Scientist: What is the target, and where does the binder sit?

Colleague: The target is the bacterial toxin FitB, or possibly one domain of it. The site combines the edge of its first strand with neighbouring helices and loops. Nothing here is measured: the structures and all effects on binding come from a model.

Scientist: The target sequence is: MKYLLDTCVISELISKQPNMKVVNFIDSLDQEDVYLSVITIGEIAKGIEKLPSSKRKRELENWLKENLLIDFEGNIIPLDTEILIRWGELSAKLEEIGISSLLWIL

The starting design, a 72-residue minibinder, is: DELVLLVLVSFLLKELLRKASGGGGNSRFYAIVVLDDDGDVSVFVAPRNGNEEDEEAAAERAQRVVEIVKSQ

Folding the sequences together gives this model.
Amino acid sequence: MKYLLDTCVISELISKQPNMKVVNFIDSLDQEDVYLSVITIGEIAKGIEKLPSSKRKRELENWLKENLLIDFEGNIIPLDTEILIRWGELSAKLEEIGISSLLWIL
Amino acid sequence: DELVLLVLVSFLLKELLRKASGGGGNSRFYAIVVLDDDGDVSVFVAPRNGNEEDEEAAAERAQRVVEIVKSQ
């Protein structure tokens, strides 16, 4: 079993009062089976950068470098040209079958 | 390979869920994309607010994304 977590799941895990159903589910998983994408890393870094200067912001910056990246070493899925081409093709197909006309690429 | 499927489903689902939430950059949904040992892909998706209608709609969108990715 392999599990890819989105940014919203990660944000929940680090919040001050996280949803314990989410926490307990992630804690039940074998860490070797849990993945992130490089886009998720970028989104987390963006969210941290948007915070006002504070002790919390500095804690999250340190957590990103010293906890998240280390804990997921080897399990962060990179993007290459093939993935991006495939994504563009499938995204266009989703548009053809009547998905919303708003098109934003990360 | 199998990791590519995880990423593709995640990206497409994020796009669909973002449009459904009406928010510019805020996700209203948790999403976990699962690849089993047989190579089957599934998605756990839930609204952060616990709304049952939003959960059902998100599950339908997740299923469509999975079907399209697997059809390729």

How do they meet?

Colleague: The binder's first strand pairs with the target backbone at K2, L4 and D6. Its first helix lies across target I39, I77, L79 and W87, and its second helix reaches target L94. This design is our first incumbent, the best so far, against which a mutant is judged.

Scientist: What does V34W+I68M do to the binder?

Colleague: The predicted effect is negative. On the binder's first strand, V34 touches target M1 and Y3, while tryptophan keeps only Y3. On its second helix, methionine at 68 trades target K93 and I97 for L90, keeping L94. Both new side chains are hydrophobic, but they may fit less snugly. Neither can be blamed alone.

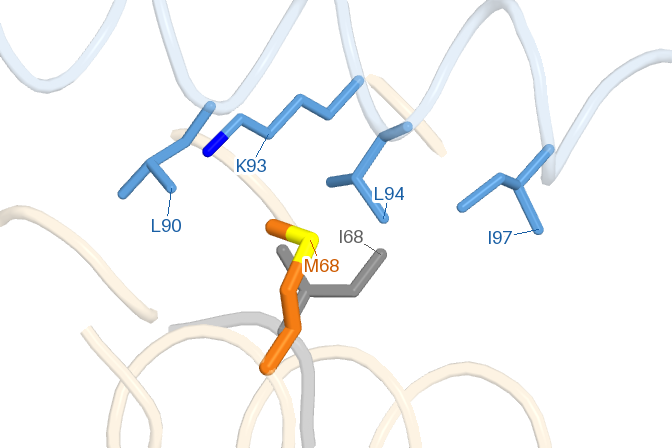
Binder edit I68M near target L90, K93, L94 and I97, with the old side chain gray, the new one orange and target residues blue. Throughout, dashed lines are the polar contacts of just the one model drawn; the text counts only contacts that most of the models share.

Scientist: And K19E, on the first helix?

Colleague: Predicted binding is about unchanged. Neither lysine nor glutamate makes a lasting contact with the target here, which probably explains why reversing the charge matters so little.

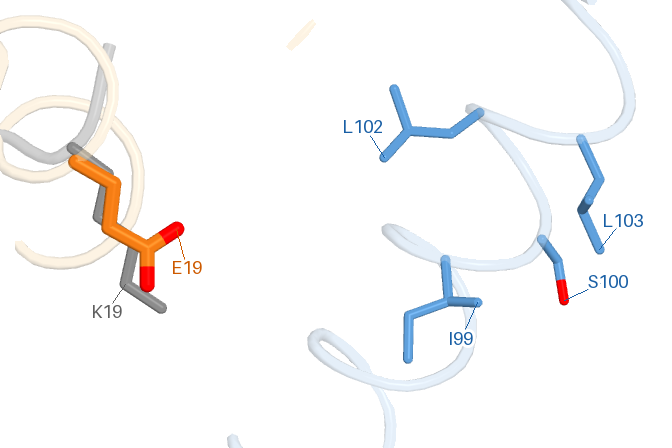
Binder edit K19E, shown with target I99, S100, L102 and L103.

Scientist: What about its neighbour, R18Y?

Colleague: The predicted effect is neutral. Arginine has no stable partner on the target, and tyrosine finds none. An aromatic ring presumably needs a surface to lie against before it can contribute.

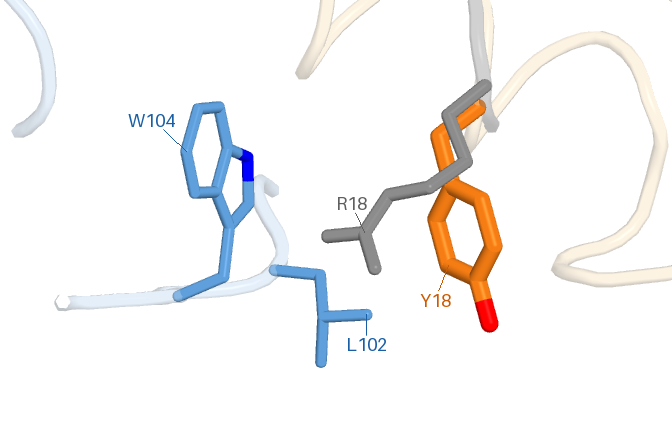
Binder edit R18Y, shown with target L102 and W104.

Scientist: How does V33I fare?

Colleague: It is expected to bind about as well as the incumbent. This strand position hydrogen-bonds to target L4, backbone to backbone, with either residue. Both are beta-branched and suit a strand, so the extra carbon seems to disturb nothing.

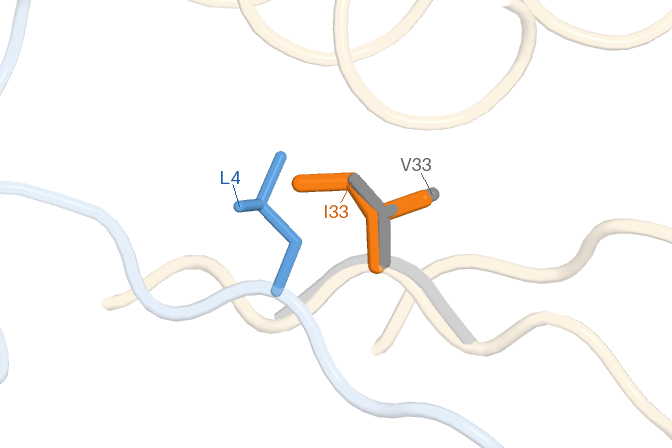
Binder edit V33I beside target L4.

Scientist: Further along that strand, L35P?

Colleague: That is a large predicted loss. Binder L35 rests against target K2 and pairs with its backbone. With proline, the model cannot place the binder reliably, so there are no new contacts to read. Proline lacks an amide hydrogen and restricts the backbone, which probably breaks the strand pairing.

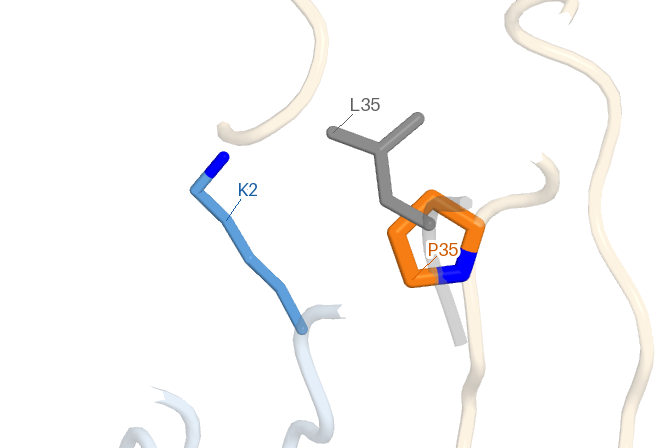
Binder edit L35P beside target K2.

Scientist: What happens with R18K+I32L?

Colleague: This mutant is expected to be a weaker binder. Position 18 stays free of steady contacts. On the strand, I32 nestles against target Y3, L5 and F25, but leucine misses L5, and binder A31 loses its backbone pairing with target D6. That makes I32L the suspect, though a double mutant cannot settle it.

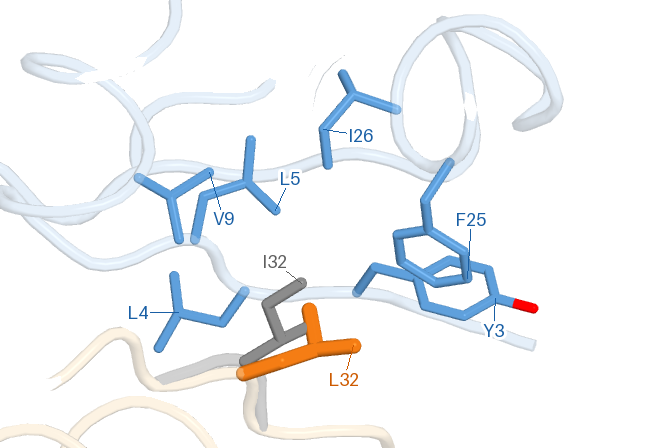
Binder edit I32L among target Y3, L4, L5, V9, F25 and I26.

Scientist: And I32L alone?

Colleague: It gives a predicted loss too, so this edit needs no help from R18K. The contact with target L5 and the pairing with D6 vanish again, and binder V34 leaves target M1. Leucine has the same atoms as isoleucine but branches farther from the backbone, so shape and strand preference likely matter here.

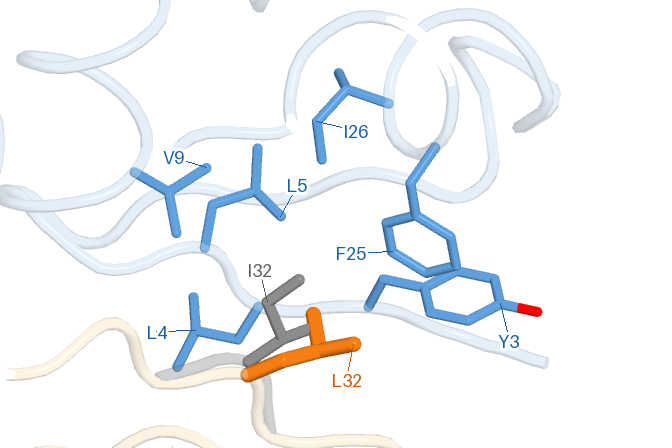
Binder edit I32L on its own, with target Y3, L4, L5, V9, F25 and I26.

Scientist: What do you get for K14I+F29A?

Colleague: A negative predicted effect. K14, on the binder's first helix, forms a salt bridge with target E43, which isoleucine cannot replace. Strand position 29 only grazes target D6 and C8 with either residue. The binder also shifts: its L3 leaves target Y35 and I77, and its E15 loses a hydrogen bond to target S91. The missing charge is a plausible cause, but it is not isolated.

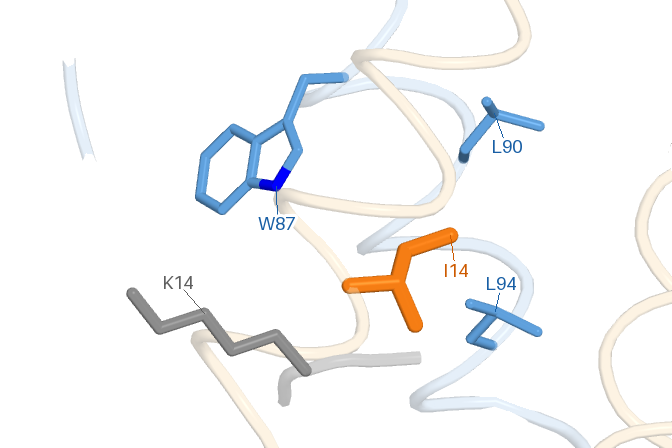
Binder edit K14I, with the old binder laid onto the new pose and target W87, L90 and L94 drawn.

Scientist: How about V7H+R64E?

Colleague: The model predicts a loss. On the binder's first helix, V7 touches target I77. Histidine adds target S37 and L79, with hydrogen bonds to S37 and the P78 backbone. Position 64, on the second helix, has no steady partner either way. Binder E15 loses its bond to target S91 and binder V34 leaves target M1, so the local gains may cost fit elsewhere, but the contacts give no clear explanation.

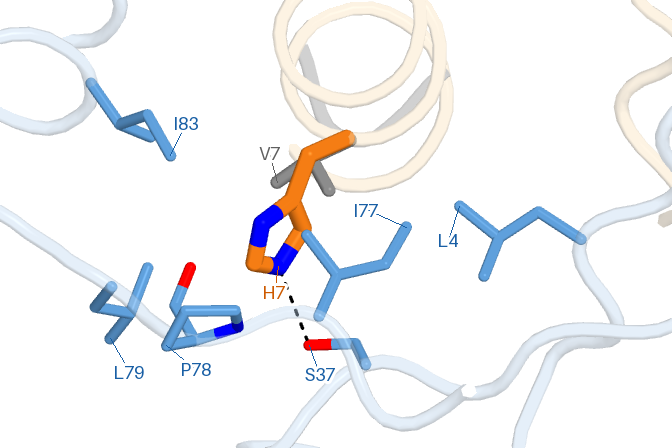
Binder edit V7H among target L4, S37, I77, P78, L79 and I83.

Scientist: What does A31I do on the first strand?

Colleague: It brings a large predicted gain and becomes the incumbent. Isoleucine keeps alanine's backbone pairing and close contact with target D6, though an additional hydrogen bond to D6 goes and binder L3 leaves target I77. Binder K14 now forms a salt bridge with D6 too. Isoleucine favors strands much more than alanine does, so it may steady this segment and help position the lysine.

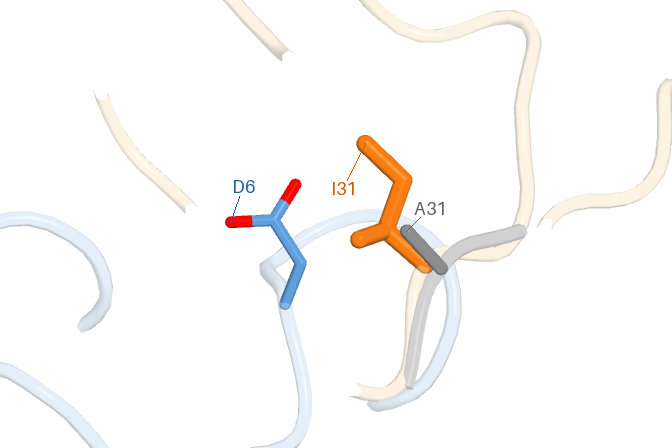
Binder edit A31I beside target D6.

Scientist: With that carried forward, what about V34F?

Colleague: No real change in predicted binding. Phenylalanine keeps valine's contacts with target M1 and Y3 and reaches F25, while binder L35 loses its side-chain contact with target K2. A ring evidently fits here, but the extra surface earns no clear advantage, and valine stays.

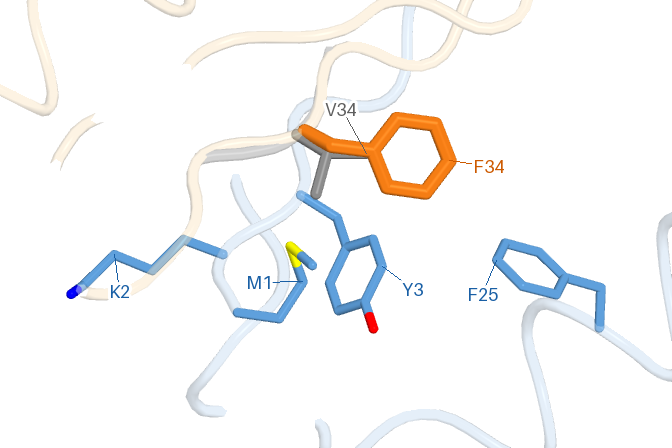
Binder edit V34F near target M1, K2, Y3 and F25.

Scientist: And F11M+I68L, one edit on each helix?

Colleague: The predicted effect is positive, and both edits join A31I in the incumbent. Before the change, binder F11 touches target I39 and L79; methionine touches I39 and W87. Leucine at 68 keeps target K93 and L94 and adds L90. Flexible methionine may settle better against the tryptophan, and leucine suits a helix, but the credit belongs to the pair.

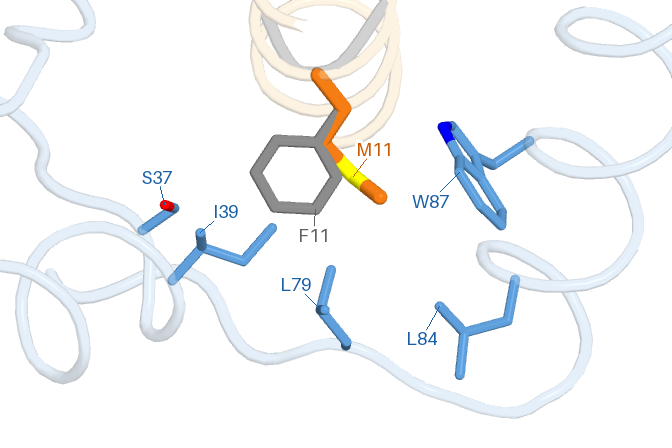
Binder edit F11M among target S37, I39, L79, L84 and W87.

Scientist: How does L12W compare, on the first helix?

Colleague: It is expected to be a much weaker binder. Binder L12 sits among target W87, L90, S91 and L94, and tryptophan retains only L90. Binder K14 also loses its salt bridge to target D6, and binder E15 its bond to target S91. The ring is probably too bulky for the space and displaces the helix.

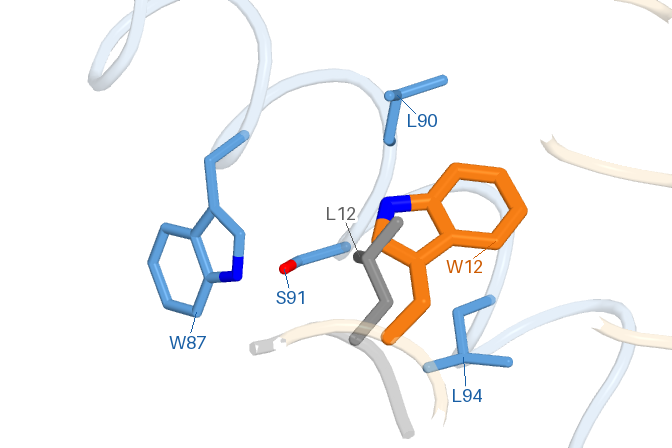
Binder edit L12W among target W87, L90, S91 and L94.

Scientist: What about S42G+F44L, on the second strand?

Colleague: The prediction stays level, so the incumbent stands. Neither original residue has a steady target contact. Glycine adds none, while leucine reaches target F25, and binder D36 slips off target M1. This strand seems peripheral to the interface.

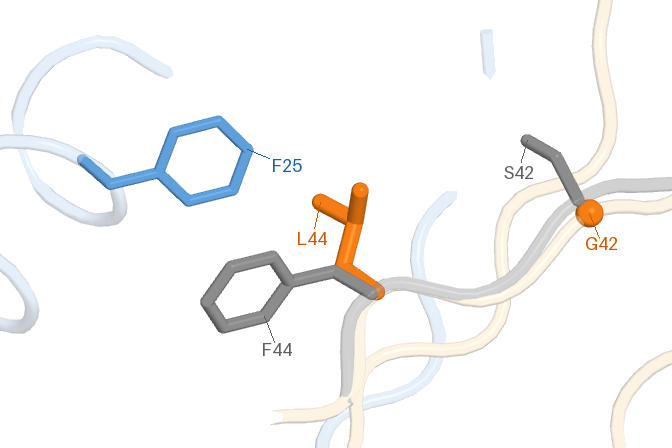
Binder edits F44L and S42G, shown with target F25.

Scientist: And S10Q+Y30L?

Colleague: Neither a predicted gain nor a loss. On the first helix, S10 only brushes target L4 and D6; the longer glutamine lies against both and hydrogen-bonds to the target's L5 backbone. On the strand, leucine at 30 keeps target C8 and V9 but gives up tyrosine's contact with V22 and hydrogen bond to E12. The edits could cancel, or each could matter little.

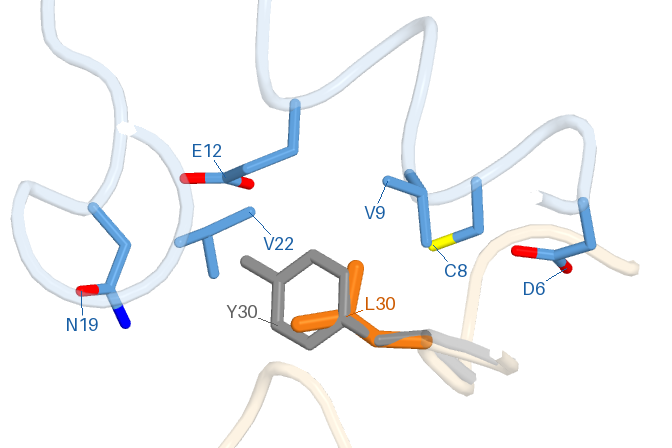
Binder edit Y30L near target D6, C8, V9, E12, N19 and V22.

Scientist: What does S10Q do by itself?

Colleague: Its predicted effect is negligible, and it is not kept. Glutamine makes the same new contacts with target L4, L5 and D6, perhaps only repaying the cost of shedding water and fixing a flexible side chain. That suggests Y30L has little cost, at least alongside it.

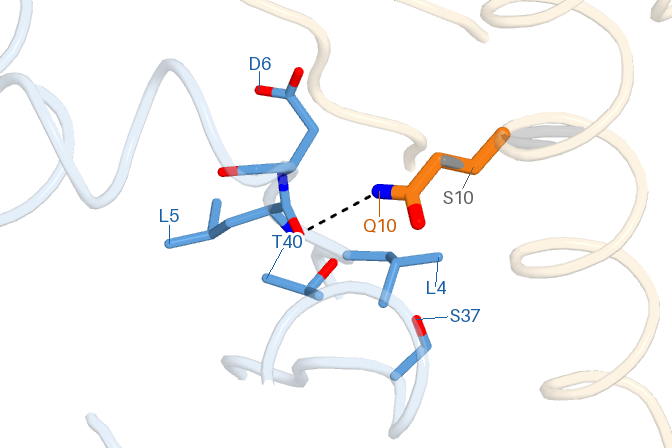
Binder edit S10Q near target L4, L5, D6, S37 and T40.

Scientist: Which design comes out best overall?

Colleague: The one carrying F11M+A31I+I68L. It is expected to be a much stronger binder than the start, and its interface is modelled with confidence. Its sequence is: DELVLLVLVSMLLKELLRKASGGGGNSRFYIIVVLDDDGDVSVFVAPRNGNEEDEEAAAERAQRVVELVKSQ

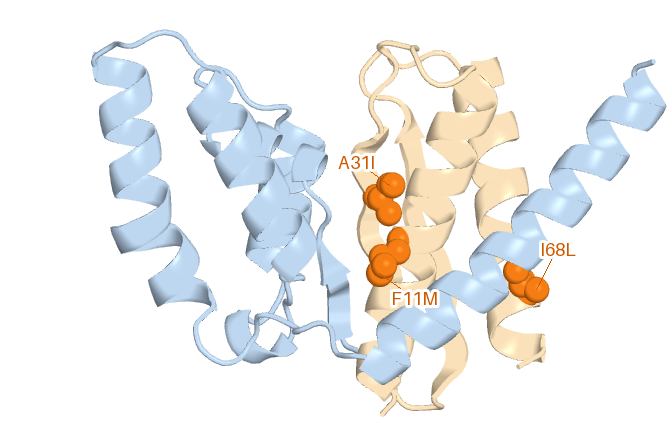
The whole final complex, with the target pale blue, the binder pale orange and side chains that differ from the start as orange spheres.

Scientist: So what does this target want from a binder?

Colleague: The predictions favor a regular strand whose positions 31, 33 and 35 pair with the backbone of target D6, L4 and K2. Isoleucine is preferred over alanine at binder 31, and over leucine at 32, where it meets target Y3, L5 and F25.

They also favor well-fitted hydrophobic side chains against the target's helices: leucine at binder 12 among target W87, L90, S91 and L94, and, as a pair, methionine at 11 and leucine at 68. Lysine at binder 14 looks worth keeping for its salt bridges to target D6 and E43, though it is never changed alone.

They disfavor proline in the pairing strand and a bulky ring at binder 12. The edits at binder 18 and 19 make little difference, and the added contacts at 10, 34 and 44 show that touching more of the target need not strengthen predicted binding.